# Sequential substitutions in a minibinder against the Mrr domain of a type IV restriction endonuclease

The target was the restriction endonuclease type IV Mrr domain-containing protein. Every structure and every outcome described below was computed by predictive models, and none was measured in an experiment.

Target sequence: MLPEDKMPEAEVTLRLAISLIESDHVVGDIQAAIDGAQVKTGSTIHFPIVEFLNAHGWESTEQREQWQAKYSNKKYSASIIIHSSSGEGDLVADLKSGQRLRVESKKGPLKRSKSSQEYPLIREAIGQLITVEHAEESDVLAVAVPKSEKFDALAEQWRIRPLMKSTGLHIITVGRDNSISGLSDVGI

Starting binder sequence: SKEYEKKFKKAADGSEDLVEDAIKEKSPEETMKLIVKLIKDLAKEFYRKDVVKLFDKLMDMFDANQ

Predicted complex (target, then binder):
């Protein structure tokens, strides 16, 4: 039931979390902050978190039927902890390098559209990233957006800008095959 | 509140002036470090939403001169 022409923000965050764990890049659990309005409003389900995670082999460790939970996969020692408080980043992970990764995720189109939504989304995410609370100087700060022709091109343009070169901010693009790009300089 | 709005406008105008001067006198790297520092400092005192909006404006200024 996922839209073919866009990737919801929760999907970006969770595909990144899955990719990081399954590619053995993290120590300990990943914290994923997902706004409840992204999951459902009233009786309308916008993103089926539990079904999405189950389809990827990730199952809740709790007995209750709720989407805010700790999810595990028998193949991996790390878990994904899903909650709704995003002040420290939409995704927080401890990398094997010893650095803490903090990610601000944005939804967006997978196909070309008449509106230029991708650029404002990336810039907004960068602004949110530099205002993340409790960030330390050694933290790896990244924006995550869907992998698409336009997002990939914009990510490349941003990566060569003075902001990214001087501050070490990263832009990650996340594919529906759980591929990720944009963290190669921290070994990912 | 009216006091908050006055405080933020004064801080925002000051930030814009500093960035405008840096664009003329400093490297792109130094100017971007200034923008980041200003935004981080303002986020300690003002609403994050307002500060991110100011970041967008400062980036418009920066982009227009590159």
């Amino acid at each position: 039931m996922l839209p073919e022409d866009k990737m919801p923000e929760a999907e970006v965050t969770l595909r990144l979390a899955i990719s990081l764990i399954e590619s053995d890049h993290v120590v300990g659990d990943i914290q994923a902050a997902i706004d409840g309005a992204q999951v459902k409003t009233g009786s309308t389900i916008h993103f089926p978190i539990v079904e999405f995670l189950n389809a990827h082999g990730w199952e809740s460790t709790e007995q209750r039927e709720q989407w805010q939970a700790k999810y595990s996969n028998k193949k991996y020692s790390a878990s994904i902890i899903i909650h709704s408080s995003s002040g420290e980043g939409d995704l927080v992970a401890d990398l094997k390098s010893g650095q803490r990764l903090r990610v601000e995720s944005k939804k967006g189109p997978l196909k070309r559209s008449k509106s230029s939504q991708e650029y404002p989304l990336i810039r907004e995410a960068i602004g949110q990233l530099i205002t993340v609370e409790h960030a330390e100087e050694s933290d790896v700060l990244a924006v995550a957006v869907p992998k698409s022709e336009k997002f990939d091109a914009l990510a490349e343009q941003w990566r060569i800008r003075p902001l990214m070169k001087s501050t070490g901010l990263h832009i990650i693009t996340v594919g529906r095959d759980n591929s990720i790009s944009g963290l190669s300089d921290v070994g990912i | 509140s009216k006091e908050y709005e006055k405080k933020f406008k004064k801080a925002a105008d000051g930030s814009e002036d500093l960035v405008e001067d840096a664009i003329k006198e400093k490297s792109p790297e130094e100017t971007m470090k200034l923008i980041v520092k200003l935004i981080k400092d303002l986020a300690k005192e003002f609403y994050r939403k307002d500060v991110v909006k100011l970041f967008d404006k400062l980036m418009d200024m920066f982009d227009a001169n590159q």

## 1. Asp63Ala

The first substitution replaced Asp63, near the end of the binder's helix 3. In the starting design, which served as the first running best, this residue hydrogen-bonded to the target's Tyr119 and formed salt bridges with the target's Arg123 and Arg161. Predicted binding of the mutant was weaker, and the starting design was retained. The model placed the mutant without confidence, so no contacts could be read for Ala63. The likely reason is that alanine has neither the charge nor the polarity to replace those interactions.

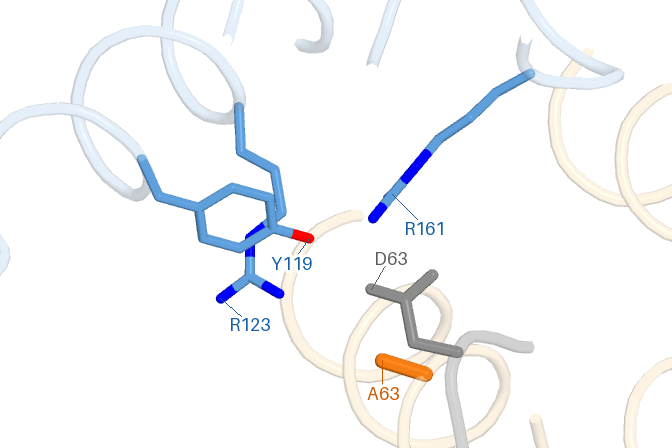
Close-up of Asp63Ala with target residues Tyr119, Arg123 and Arg161; the old side chain is gray, the new one orange and the target's residues blue. The close-ups each come from a single predicted structure, whose polar contacts are dashed; some don't hold up in repeat predictions, and the text doesn't count them.

## 2. Asp60Trp

Asp60 sits one residue after Met59 on helix 3 of the binder, where it formed a salt bridge with the target's Arg123. Its replacement by tryptophan left predicted binding essentially unchanged relative to the running best, and the substitution was not carried forward. Trp60 made no lasting contact with the target. Elsewhere, the binder's Met59 gained packing against the target's Leu163, while Asp63 lost its salt bridge with Arg123. The extra nonpolar packing may have offset the lost charge pairing.

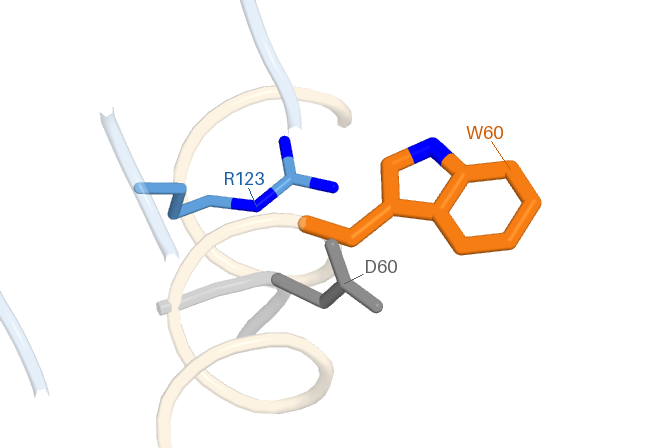
Close-up of Asp60Trp with target residue Arg123.

## 3. Asp56Asn

Asp56, one helical turn before Asp60, also formed a salt bridge with the target's Arg123. The substitution exchanged its carboxylate for an uncharged amide of similar size. The mutant performed about as well in silico as the running best, which therefore stayed in place. Asn56 made only marginal contact with the target's Arg123 and Glu124, and the binder's Arg48 gained packing against the target's Gln128. A plausible reading is that the charge at position 56 was dispensable because other binder aspartates also faced Arg123.

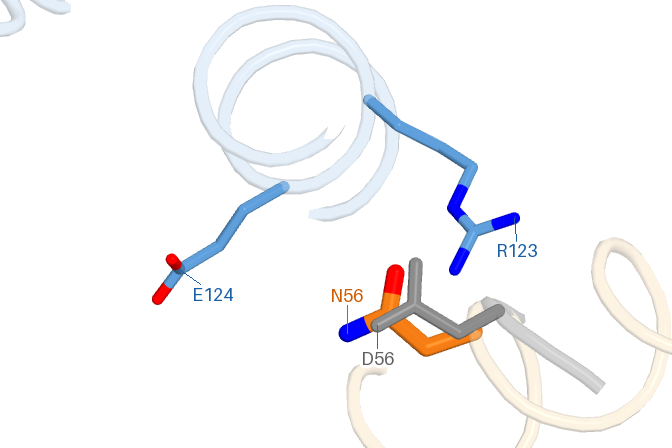
Close-up of Asp56Asn with target residues Arg123 and Glu124.

## 4. Lys40Asn

Lys40 lies on helix 2 of the binder, next to Ile39, and had only a slight contact with the target's Ile130. Asparagine is shorter and uncharged. Predicted binding was reduced, and the starting design remained the running best. Asn40 kept the same slight contact with Ile130, and Arg48 of the binder gained packing against the target's Gln128. These contacts do not explain the decline.

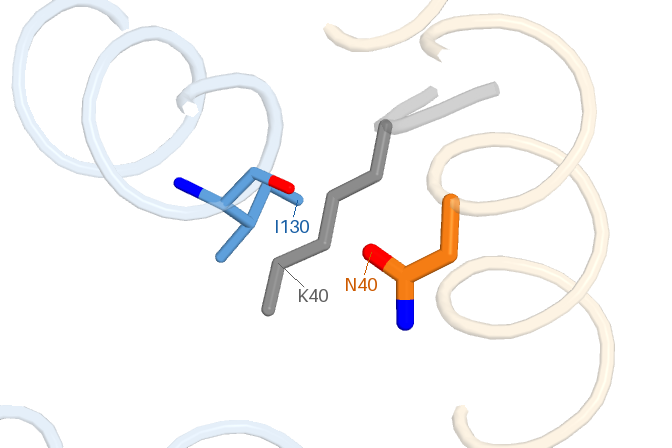
Close-up of Lys40Asn with target residue Ile130.

## 5. Arg48Gly

Arg48, near the start of the binder's helix 3, reached several target groups at once: it formed a salt bridge with Glu104, and its side chain hydrogen-bonded to the backbone of Gln128 and to Thr131. Glycine removed that side chain altogether. The mutant underperformed the running best in silico by a large margin and was discarded. Its placement on the target was too uncertain for contacts to be assigned. Loss of the entire polar, charged side chain probably accounts for much of the drop.

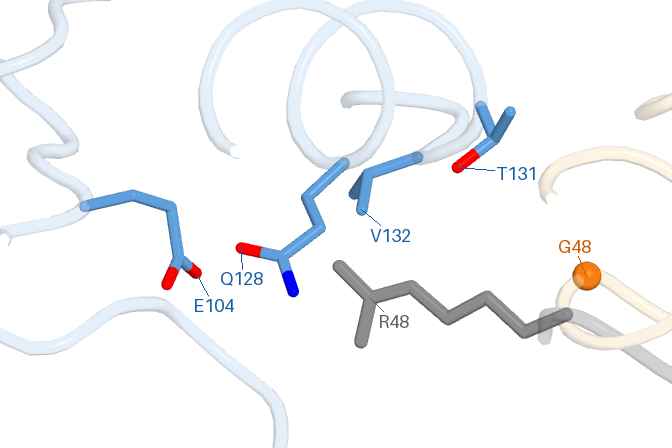
Close-up of Arg48Gly with target residues Glu104, Gln128, Thr131 and Val132.

## 6. Arg48Lys

The same arginine, with its salt bridge to Glu104 and its hydrogen bonds to Gln128 and Thr131, was next replaced by lysine, which is also long and positively charged. Predicted binding was unchanged, so the running best was kept. Lys48 packed against the target's Gln128 and Thr131, although the salt bridge and both hydrogen bonds were no longer seen; Val52 of the binder also lost its packing against the target's Gly127. Compared with glycine, lysine's tolerance suggests that a long side chain covering this part of the target matters more than arginine's exact bonds.

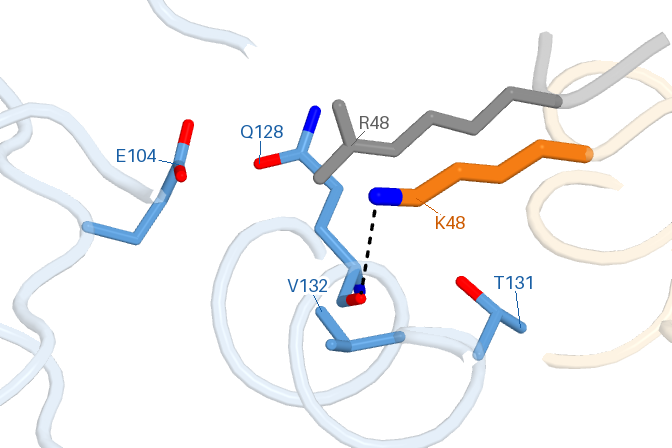
Close-up of Arg48Lys with target residues Glu104, Gln128, Thr131 and Val132.

## 7. Glu29Arg

Glu29, in the first turn of the binder's helix 2, rested against the target's Pro162. The substitution reversed its charge and lengthened the side chain. In silico, the mutant matched the running best without surpassing it, and glutamate was retained. Arg29 still packed against Pro162, while Val52 and Asp63 of the binder gained packing against the target's Thr131 and Tyr119, respectively. Because proline carries no charge, the contact probably depended little on the sign of the charge at position 29.

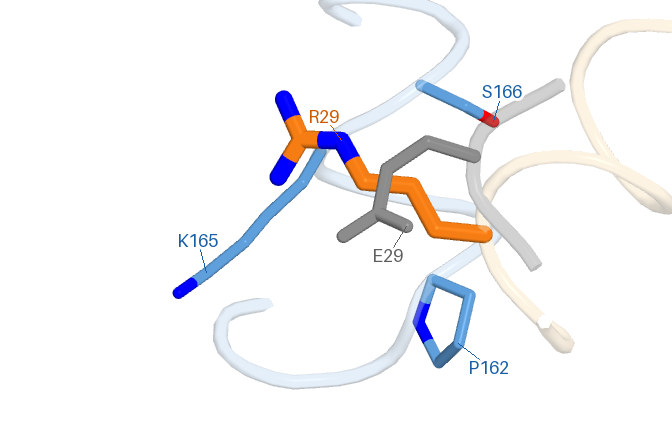
Close-up of Glu29Arg with target residues Pro162, Lys165 and Ser166.

## 8. Asp63Arg

This mutant returned to Asp63, which in the running best hydrogen-bonded to the target's Tyr119 and formed salt bridges with Arg123 and Arg161. Here the acid was replaced by a long, positively charged side chain. Predicted binding was far weaker, and Asp63 was kept. The model gave no reliable placement, so the contacts of Arg63 could not be described. Repulsion between like charges is the probable cause, since the new arginine would have faced two arginines of the target.

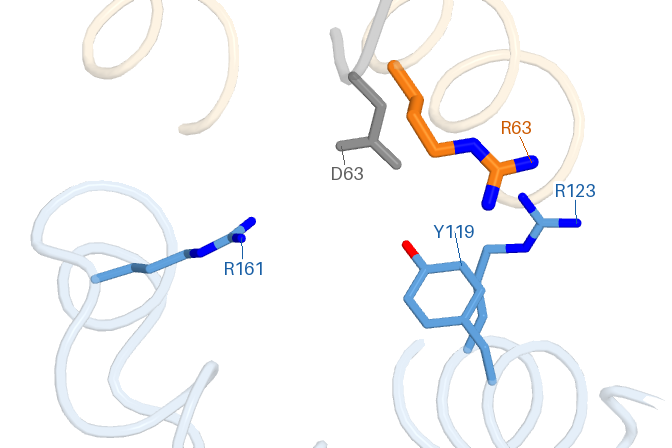
Close-up of Asp63Arg with target residues Tyr119, Arg123 and Arg161.

## 9. Met59Asp

Met59 is in the second half of the binder's helix 3 and packed against the target's Arg123 and Trp158. Aspartate is shorter, and it is charged where methionine is nonpolar. The mutant underperformed the running best in silico and was set aside. Its predicted placement was not trustworthy enough to yield contacts. A likely explanation is that aspartate could not supply the nonpolar surface that methionine offered to Trp158, even with Arg123 nearby.

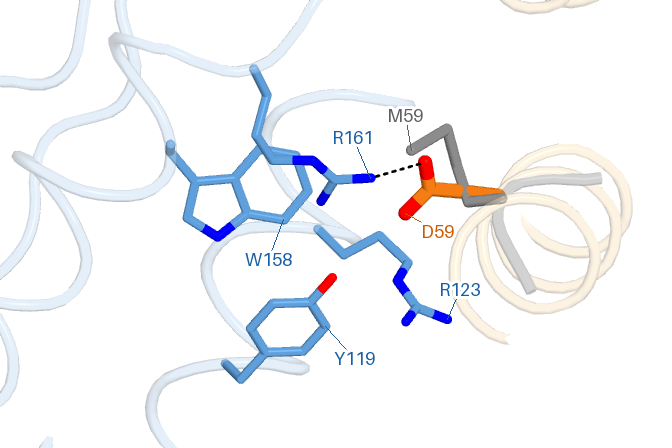
Close-up of Met59Asp with target residues Tyr119, Arg123, Trp158 and Arg161.

## 10. Asp56Ser

Position 56 was revisited, again starting from the aspartate that formed a salt bridge with the target's Arg123. Serine is smaller and uncharged but still polar. This mutant outperformed the running best in silico by a large margin and became the new running best. Ser56 hydrogen-bonded to Arg123 and packed against it, whereas Asp63 of the binder lost its own salt bridge with that arginine. Serine's small size may have suited close contact with Arg123 better than the bulkier asparagine did, although the contacts alone do not explain so large a gain.

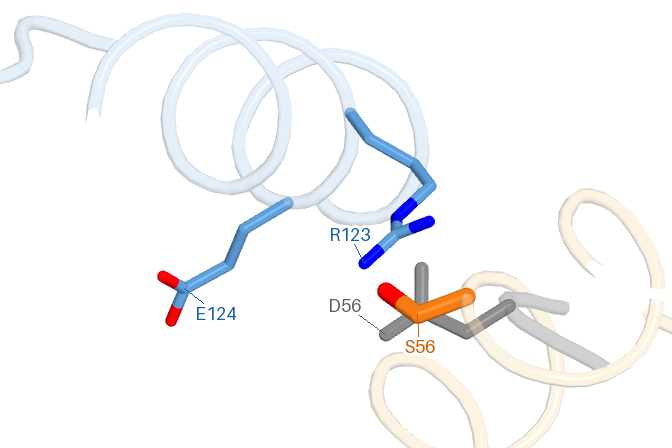
Close-up of Asp56Ser with target residues Arg123 and Glu124.

## 11. Met32Leu

From here the background carried Ser56. Met32, on the binder's helix 2 one turn after Glu29, packed against the target's Pro162 and Leu163. Leucine is also nonpolar, but shorter and branched. Predicted binding fell far below that of the running best, and methionine was retained. Leu32 kept its packing against Leu163 but lost Pro162, and the binder's Val36 lost contact with the target's Ile130. The shorter side chain probably could not span both target residues.

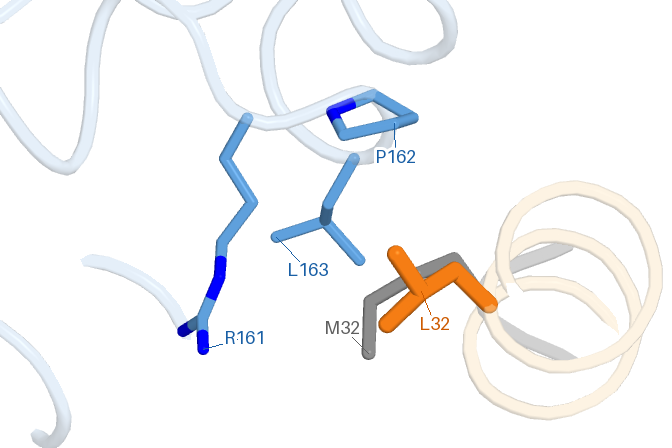
Close-up of Met32Leu with target residues Arg161, Pro162 and Leu163.

## 12. Met32Tyr

The same methionine, packed against Pro162 and Leu163 of the target, was replaced by tyrosine, a bulky aromatic residue with a hydroxyl group. Predicted binding was again much weaker than that of the running best, which did not change. Tyr32 nevertheless hydrogen-bonded to the target's Arg161 and packed against Arg161, Pro162 and Leu163, while the binder's Phe55 lost its contact with Leu163. The added bulk may have disturbed the neighbouring packing at a cost greater than the new contacts repaid.

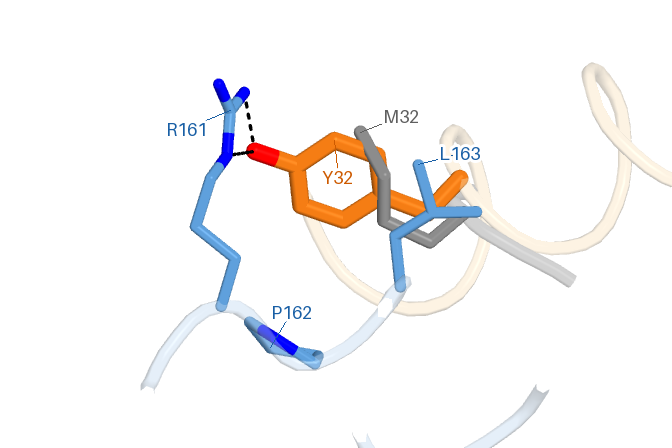
Close-up of Met32Tyr with target residues Arg161, Pro162 and Leu163.

## 13. Met32Gln

Glutamine was then placed at position 32, where methionine had packed against the target's Pro162 and Leu163. It is similar in length to methionine and likewise unbranched near the backbone, but it ends in a polar amide. Predicted binding was greatly improved, and the mutant, carrying both Gln32 and Ser56, became the running best. Gln32 preserved the packing against both target residues, and its side chain added a hydrogen bond to the backbone of Leu163. Similar reach combined with new polarity is the likely advantage.

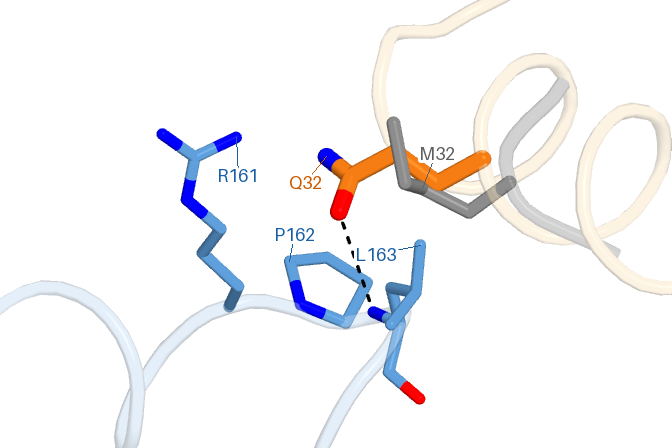
Close-up of Met32Gln with target residues Arg161, Pro162 and Leu163.

## 14. Glu29Leu

Glu29, still resting against the target's Pro162, was replaced by leucine in the background containing Gln32 and Ser56. This removed the charge and left a purely nonpolar side chain. The mutant was predicted to bind less well than the running best, so Glu29 stayed. Leu29 still packed against Pro162, and Val52 of the binder gained packing against the target's Glu124. The contacts therefore offer no explanation for the reduction.

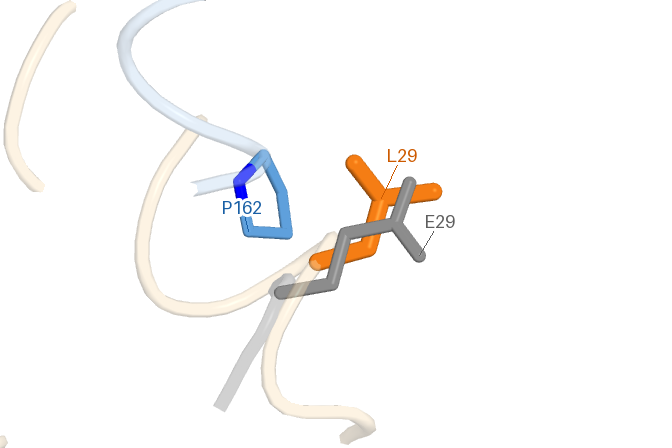
Close-up of Glu29Leu with target residue Pro162.

## 15. Leu58Phe

Leu58 belongs to helix 3 of the binder but made no steady contact with the target. Phenylalanine enlarged the side chain and made it aromatic. Predicted binding did not change appreciably, and the running best was kept. Phe58 also stayed clear of the target, while the binder's Val52 gained packing against Glu124. The neutral outcome is consistent with a position outside the interface.

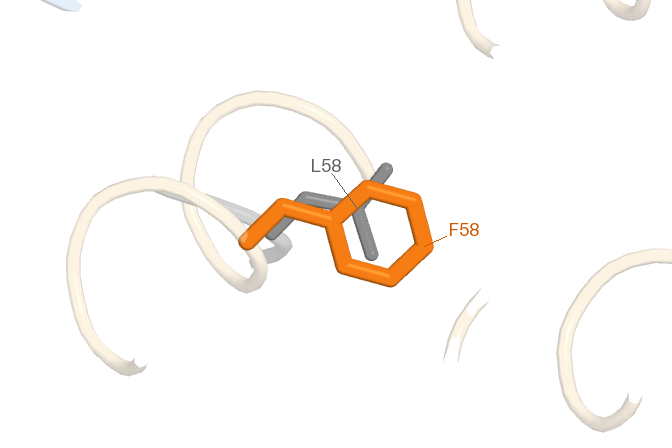
Close-up of Leu58Phe, with no target residue close enough to be drawn.

## The final design

The overall best design was the mutant reached with Met32Gln, which differed from the starting design by Met32Gln + Asp56Ser. Its predicted binding was far stronger than that of the starting design, and its interface was modelled with confidence.

Final binder sequence: SKEYEKKFKKAADGSEDLVEDAIKEKSPEETQKLIVKLIKDLAKEFYRKDVVKLFSKLMDMFDANQ

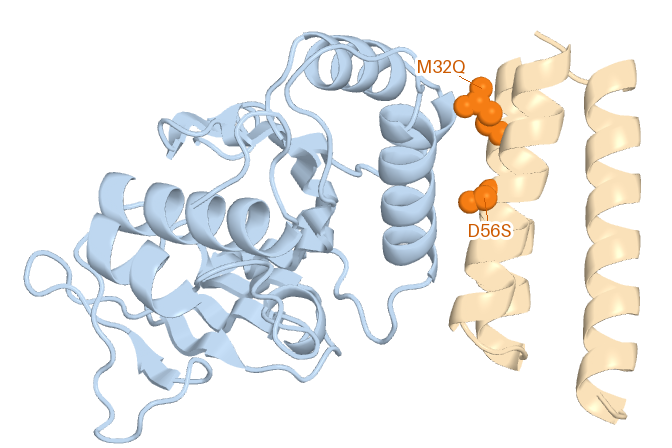
The whole final complex, with the target in pale blue, the binder in pale orange and the side chains that differ from the start shown as orange spheres.

## What this target wants from a binder

The predictions favored a two-helix interface with distinct demands along its length. On helix 3, position 63 called for an acid facing the target's Tyr119, Arg123 and Arg161; alanine was worse there and arginine far worse. Position 48 needed a long, positively charged side chain near Glu104, Gln128 and Thr131, since lysine was tolerated and glycine was not. Position 59 favored nonpolar methionine beside Trp158 over aspartate.

Not every acid near Arg123 was essential. Position 56 did best with small, polar serine, while asparagine merely matched aspartate, and position 60 tolerated tryptophan. On helix 2, position 32 favored a long, unbranched side chain with a polar end that could pack against Pro162 and Leu163 and bond to the backbone of Leu163. Leucine and tyrosine should be avoided there. Position 29 accepted either charge, but leucine was weaker, although that comparison was made in a later background. Lysine was preferred to asparagine at position 40 for reasons the contacts left unclear.

Val36, Ile39, Ala43, Val52 and Phe55 supplied the remaining nonpolar packing in the final model. They were never varied, so their individual importance remains open.